The target is the DUF4354 domain-containing protein of Devosia chinhatensis.

Target sequence: MAALAAFTTLAVATPALANDDIAIIATERANGSMALGDTIAYSKSFDIALTNTVDEPVALEDLCLVAVTAEGDTFVLDTVDESLTTGMIEPGAALNGIAVFSSDSITVHTASAVRAGSDC

Starting minibinder sequence: KIRAYPEEEDEYYGGIEAFTIRVLDDPDGVVLPINTDVTDENFDEELEKVREKIKKLLDEGEKNIEVLIEIPDEYQESFAKAVAEIYKELQ

A model of the two together, with the target as the first chain:
């Protein structure tokens, strides 16, 4: 406890699933659904915090956010705050915004985490 | 397709505002937001209200109606499916 009270206040002991240069913290925000004519889609939104963990600026344009379930299902990004998609994040800086993921399956509502992916 | 909301509007992200921005990228789209406290007791009543709204929009000539549904999680799937079926019936 005291050793963890010295807390390496690292942006999470688990960013091993994130891009090595950017730590991603995602907090569940809202579930939704939509009907477009006779078709249905579902959505899940997260509050996103990105932190640059290295000692140089990191570009955001290559960051691919993917929502994941505990079972390993993944979902594509649908809508994201512009501040999370362009420009650079300076060493030690953090950015915050909202990301929305969508699917034709309601299982997107069970997504509990967001990580960096390769298939954006 | 990935969309980016402007930063000056991020305080309204989530829920219906986020979906409304999404539909504005479709110039022929019309948004019908449903944000009600659906329960077992009022499910059918709320669904009939949606039917009336869709029918009115169709009668007015609207073609691409997107119904955005933010209701308690336990009803999201069943209500969304019922709405899609209503649209199919009214065509």
């Amino acid at each position: 406890m005291a050793a963890l009270a010295a807390f390496t206040t690292l942006a999470v002991a688990t960013p091993a699933l994130a891009n090595d240069d950017i730590a991603i913290i995602a907090t569940e925000r809202a579930n939704g659904s939509m009907a477009l004519g006779d078709t249905i889609a579902y959505s899940k939104s997260f509050d996103i915090a990105l932190t640059n963990t290295v000692d140089e600026p990191v570009a955001l344009e290559d960051l691919c956010l993917v929502a994941v379930t505990a079972e390993g299902d993944t979902f594509v990004l649908d809508t994201v705050d512009e501040s999370l998609t362009t420009g650079m994040i300076e060493p030690g800086a953090a950015l915050n915004g909202i990301a929305v993921f969508s699917s034709d399956s309601i299982t997107v509502h069970t997504a509990s985490a967001v990580r960096a992916g390769s298939d954006c | 397709k990935i969309r980016a909301y402007p930063e000056e509007e991020d305080e309204y992200y989530g829920g219906i505002e986020a979906f409304t921005i999404r539909v504005l990228d479709d110039p022929d789209g019309v948004v019908l937001p449903i944000n009600t406290d659906v329960t077992d007791e009022n499910f059918d009543e709320e669904l009939e209200k949606v039917r009336e709204k869709i029918k009115k929009l169709l009668d007015e000539g609207e073609k691409n109606i997107e119904v955005l549904i933010e209701i308690p999680d336990e009803y999201q799937e069943s209500f969304a499916k019922a709405v899609a079926e209503i649209y199919k019936e009214l065509q």

All structures and binding effects described here are computed predictions, and none has been measured in a laboratory.

## Mutant 1: G14V and V83T

In the starting design, the first baseline, loop residue Gly14 has no lasting contact with the target, and Val83 in helix 2 grazes target Ala35. The two swaps together are predicted to be harmless but bring no gain, so the baseline stands. Val14 rests on target Ile98 and Thr83 on target Ala35, while binder Arg3 loses a backbone hydrogen bond to target Asp78. The changes may offset one another.

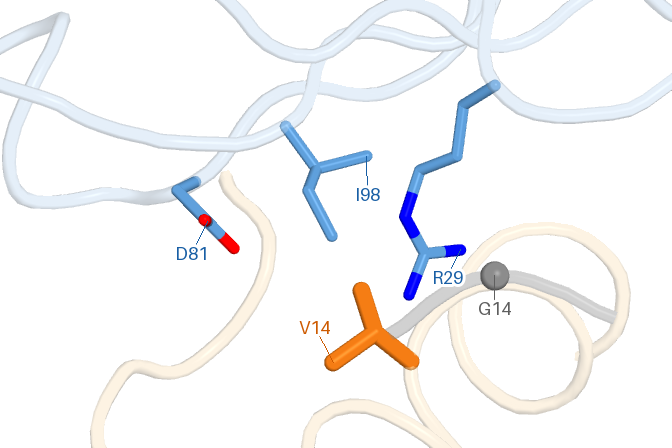
G14V, with the old residue in gray, the new in orange, and target Arg29, Asp81 and Ile98 in blue. In every panel, a dashed line is a polar contact in that particular model; the discussion ignores those that don't recur across predictions.

## Mutant 2: A4F and Q76F

Binder Ala4, in the N-terminal loop, lies against target Glu82. Gln76, in helix 2, hydrogen-bonds to the target's Ser33 and Asn31 backbone and touches its Gly32 and His109. Predicted affinity falls steeply, and no reliable pose emerges. Phenylalanine cannot replace glutamine's side-chain hydrogen bonds, and either ring may be too bulky, but the two effects cannot be separated.

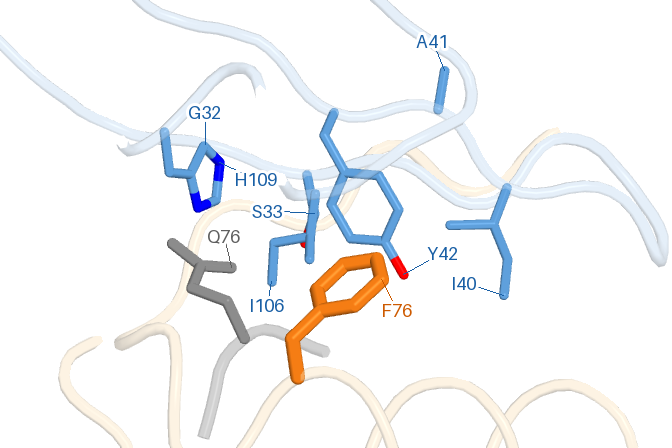
Q76F laid onto the baseline pose, among target Gly32, Ser33, Ile40, Ala41, Tyr42, Ile106 and His109.

## Mutant 3: Y87F

This swap removes the hydroxyl from Tyr87, which lies in helix 2 against target Gly37. Predicted affinity holds about level, and the baseline is unchanged. Phe87 still covers Gly37, although binder Gln76 loses touch with target His109. The ring appears sufficient for this contact.

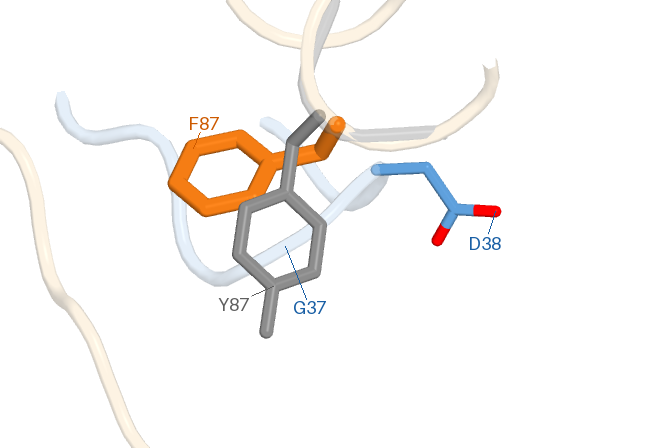
Y87F beside target Gly37 and Asp38, with the old binder laid onto the new pose.

## Mutant 4: I69L

Ile69, in the binder's strand 3, pairs backbone to backbone with target Ser33. Leucine is predicted to be harmless, though it is not carried forward. The hydrogen bond survives, as might be expected of a main-chain interaction, and contacts gained and lost elsewhere seem to balance.

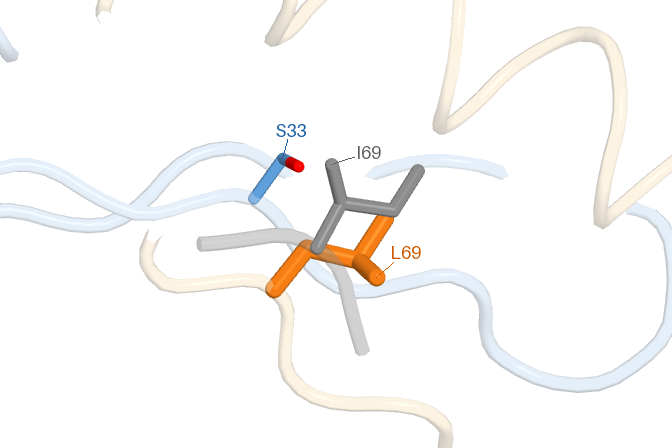
I69L next to target Ser33.

## Mutant 5: R3E

The swap reverses the charge of binder Arg3, a loop residue whose backbone bonds to those of target Asp78 and Val80. By the model, the mutant is about as likely to bind as the baseline, which stays. Glu3 makes no persistent contact, suggesting that the bonds at this position are dispensable in this design.

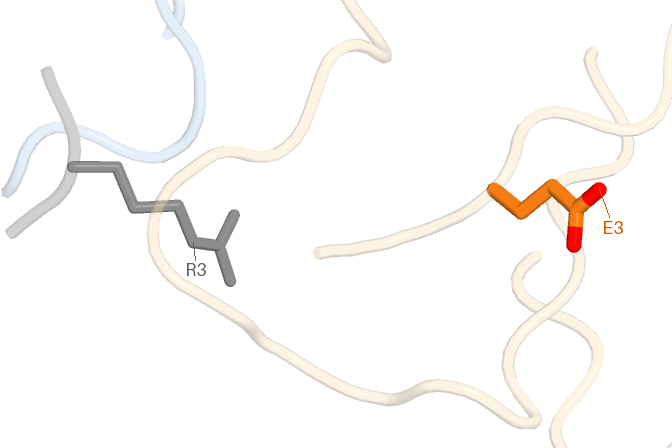
R3E, with the old binder laid onto the new pose and no target residue close enough to draw.

## Mutant 6: A80D

Ala80, in helix 2 of the binder, lightly touches target Ser33, Ala35 and Ile40. Aspartate here is predicted to be harmful, and the mutant cannot be placed on the target with confidence. A likely cause is the cost of stripping water from a carboxylate beside the nonpolar Ala35 and Ile40.

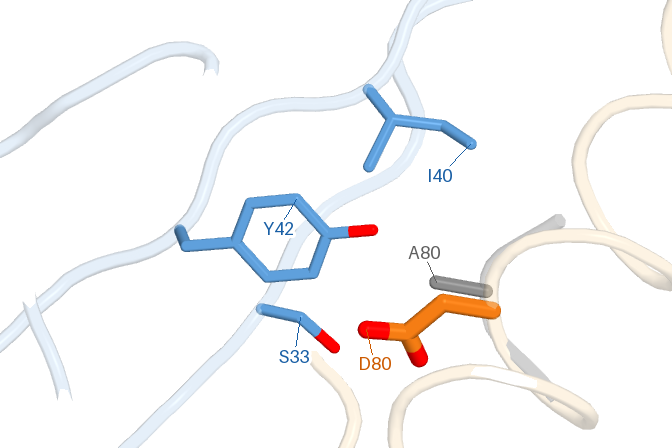
A80D laid onto the baseline pose, near target Ser33, Ile40 and Tyr42.

## Mutant 7: I65L

Binder Ile65, in strand 3, shares a backbone hydrogen bond with target Gly37. With leucine, predicted affinity falls and the pose becomes uncertain. The contacts do not explain this, since leucine offers the same backbone groups.

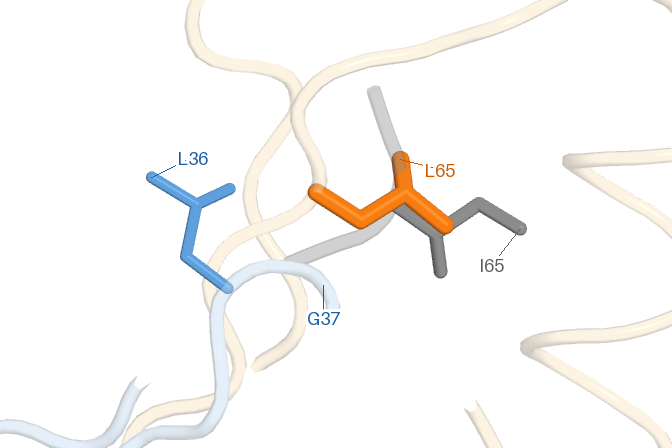
I65L laid onto the baseline pose, beside target Leu36 and Gly37.

## Mutant 8: L68H

Leu68, farther along strand 3, rests against target Met34. Histidine is predicted to be helpful, and this mutant becomes the baseline. His68 keeps the same partner, so no new contact accounts for the gain. Its flat, polar ring may suit a spot where methionine lies near the target's polar Ser33, Asp78 and Thr79.

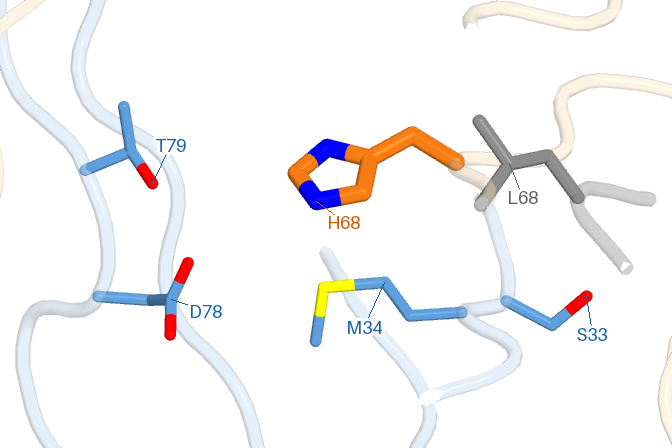
L68H among target Ser33, Met34, Asp78 and Thr79.

## Mutant 9: A84V

In the new baseline, Ala84 of helix 2 touches target Asp38. Predicted affinity rises with valine, and A84V joins L68H in the baseline. Val84 reaches target Ala35 and Ile40 as well as Asp38, and binder Lys88 also settles against Asp38. The added methyl groups probably fill nonpolar space that alanine leaves open.

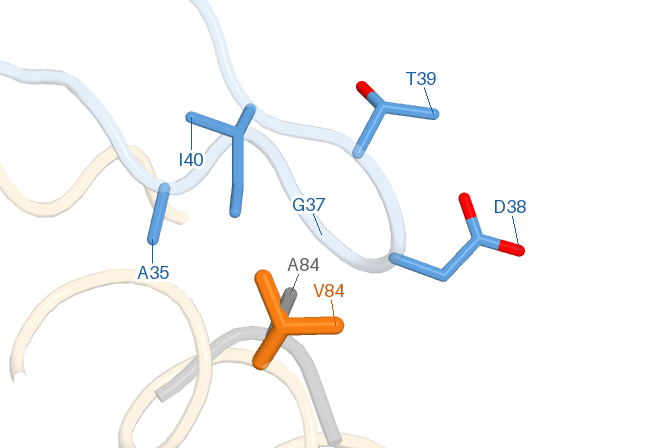
A84V with target Ala35, Gly37, Asp38, Thr39 and Ile40.

## Mutant 10: H68I

Isoleucine replaces the binder's His68, which lies on target Met34. The mutant is less likely to bind, by the model. Ile68 only brushes target Ser33 and Met34, while binder Arg3 loses contacts with target Asp78 and binder Tyr5 parts from target Val100. A side chain branched close to the backbone may fit against Met34 less well than leucine or histidine does.

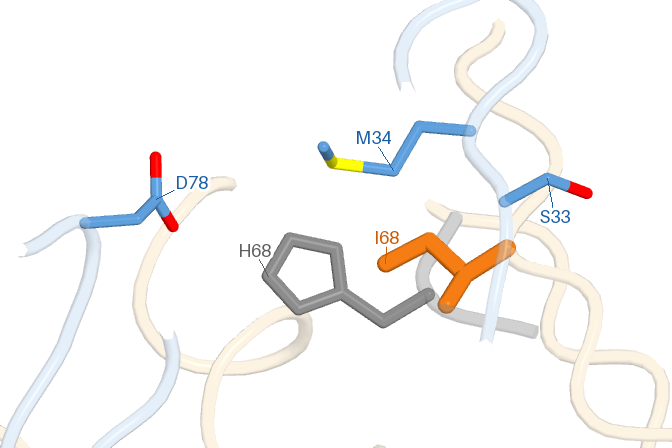
H68I near target Ser33, Met34 and Asp78.

## Mutant 11: D73L

Asp73, in helix 2, both touches and hydrogen-bonds to target Asn31. The swap is predicted to be very harmful. Leu73 lies against target Asn31 and His109, but the hydrogen bond is gone, as is one from binder Arg3 to target Asp78. Nonpolar contact seems a poor substitute for a polar partner to the asparagine amide.

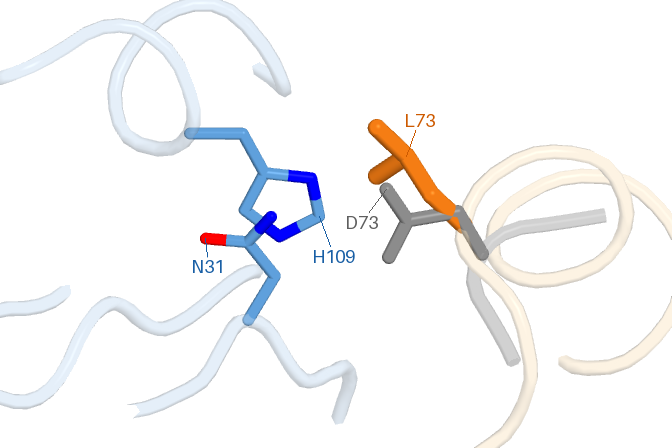
D73L beside target Asn31 and His109.

## Mutant 12: E7V

Binder Glu7, in the N-terminal loop, makes only glancing contact with target Glu82 and Ser83. Predicted affinity falls when it becomes valine. Val7 grazes target Asp81, and despite new contacts elsewhere, binder Arg3 loses its salt bridge, hydrogen bond and packing with target Asp78. Glu7 may act indirectly, by helping to position the loop.

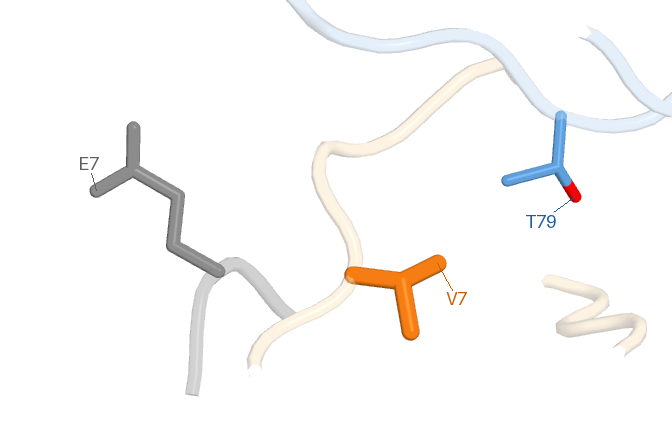
E7V near target Thr79, with the old binder laid onto the new pose.

## Mutant 13: V67F

Val67, in strand 3, pairs through its backbone with target Ala35. By the model, phenylalanine makes the design far less likely to bind. Phe67 keeps that bond and adds packing on Ala35, and binder Lys88 gains a salt bridge to target Asp38. However, binder Gln76 loses its bond to the target's Ser33 backbone, and binder Lys81 leaves target Ile40. The large ring may disturb the seating of helix 2.

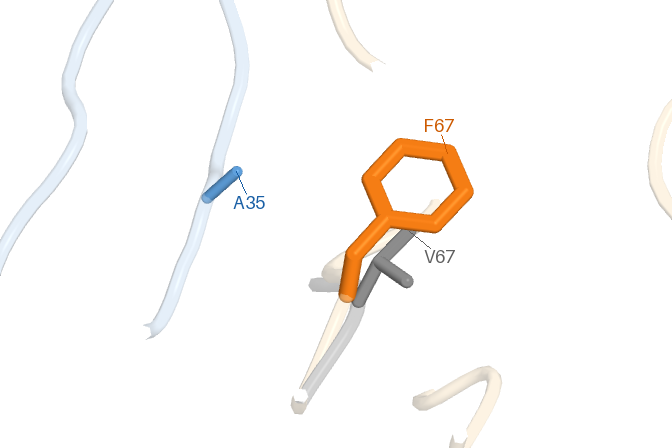
V67F next to target Ala35.

## Mutant 14: Y5F

The binder's loop residue Tyr5 lies across target Thr79, Val80, Asp81 and Val100, with backbone bonds to target Val80 and Glu82. Removing its hydroxyl is predicted to be harmful. Phe5 loses the Val100 contact and the bond to Glu82 but keeps the rest. The hydroxyl probably helps to seat the ring, and with it the loop's backbone.

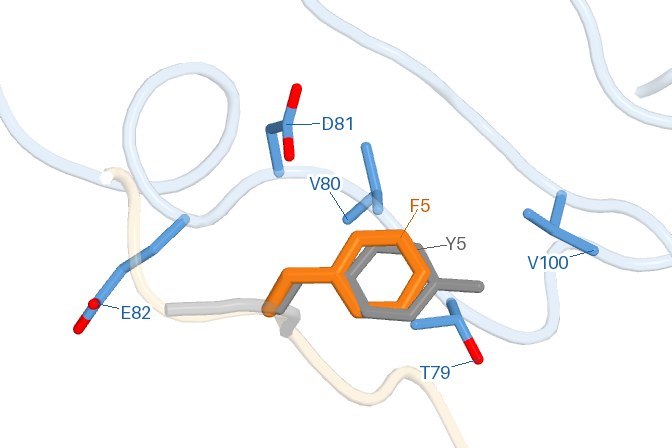
Y5F among target Thr79, Val80, Asp81, Glu82 and Val100.

## Mutant 15: D10V and H68I

Binder Asp10 sits in a loop with no regular partner on the target, while His68 rests on target Met34. Predicted affinity falls sharply. The pose shifts, bringing Val10 onto target Asp81 and binder Phe19 onto target Met34 and Ser43, and Ile68 merely skims target Ser33. Since H68I alone costs less on the same baseline, D10V seems to add to the harm, perhaps by favoring the shifted pose.

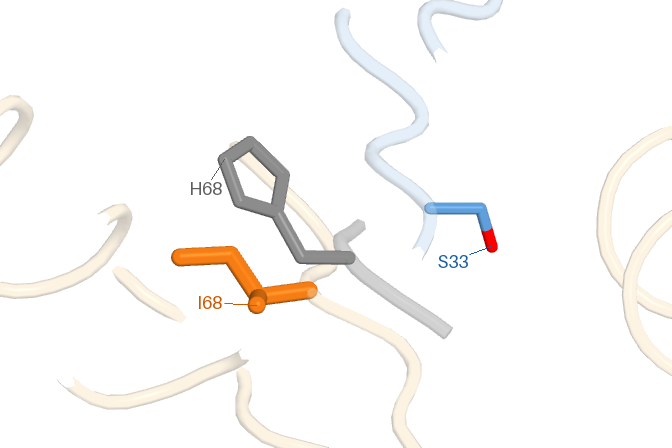
H68I near target Ser33, with the old binder laid onto the new pose.

## Mutant 16: I65L and Y87W

In the current baseline, binder Ile65 just reaches target Ala35 and Gly37, and binder Tyr87 lies on that glycine. The pair is predicted to be helpful, and both swaps enter the baseline. Leu65 and Trp87 repeat the old contacts, which leaves the gain unexplained. The broader indole may cover the glycine's backbone better, but Y87W is not tested alone, and I65L, predicted to be harmful in the starting design, may behave differently here.

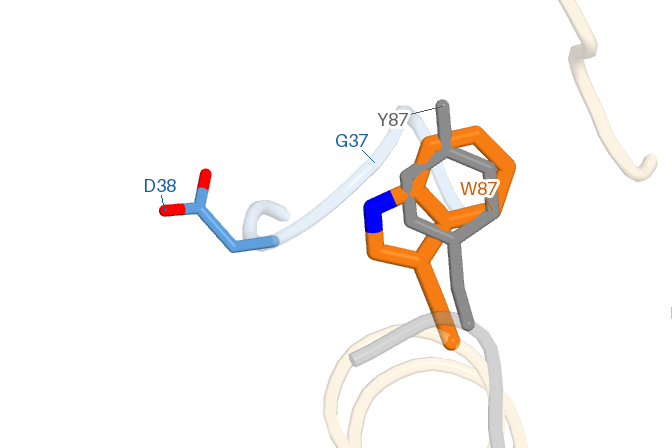
Y87W beside target Gly37 and Asp38.

## Mutant 17: H68I and D73S

These swaps replace binder His68, which touches target Met34, and binder Asp73, which hydrogen-bonds to target Asn31. The mutant is much less likely to bind, by the model. Ile68 makes only faint contacts around target Met34, and Ser73 has no stable partner. Serine may be too short to reach Asn31, though its share of the loss is not isolated.

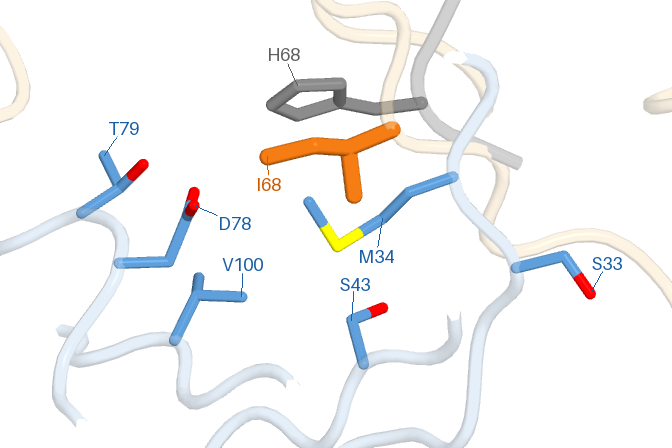
H68I among target Ser33, Met34, Ser43, Asp78, Thr79 and Val100.

## The resulting design

The best design is mutant 16, which carries I65L, L68H, A84V and Y87W. Its predicted affinity is far above that of the starting design, and its interface is modelled with confidence.

Final sequence: KIRAYPEEEDEYYGGIEAFTIRVLDDPDGVVLPINTDVTDENFDEELEKVREKIKKLLDEGEKNLEVHIEIPDEYQESFAKAVVEIWKELQ

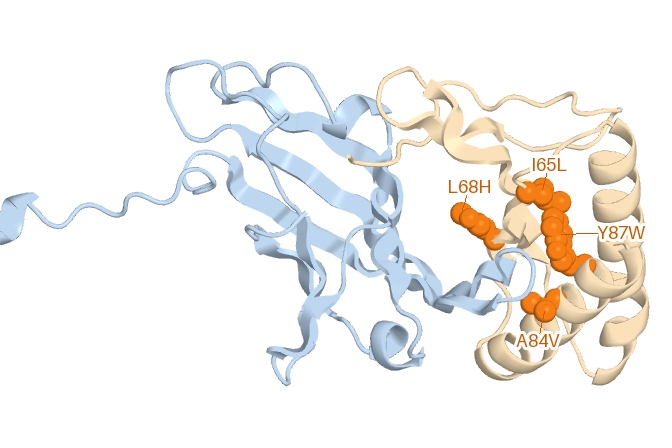
The final complex, with the target in pale blue, the binder in pale orange, and side chains changed from the start as orange spheres.

## What the target wants from a binder

The predictions favor backbone pairing along two stretches of the target: binder Val67 and Ile69 with target Ala35 and Ser33, and the binder's N-terminal loop with target Val80 and Glu82. On the binder's strand, position 67 prefers compact valine to phenylalanine, 69 accepts isoleucine or leucine, and 68 does best with histidine against target Met34. In the loop, Tyr5 benefits from its hydroxyl and Glu7 is preferred to valine, whereas Arg3 is replaceable, at least in the starting design.

Along helix 2, the model favors hydrogen-bonding side chains at one end, with Asp73 and Gln76 facing target Asn31 and Ser33. Small nonpolar side chains suit the middle, Ala80 and Val84 near target Ala35 and Ile40. An aromatic ring at 87 covers target Gly37, and the best design has tryptophan there together with Leu65.

The predictions argue against aspartate at binder position 80, phenylalanine at 67, isoleucine at 68, phenylalanines at 4 and 76 together, and loss of the hydrogen bond at 73. Added packing appears to help when it leaves the polar contacts of helix 2 intact.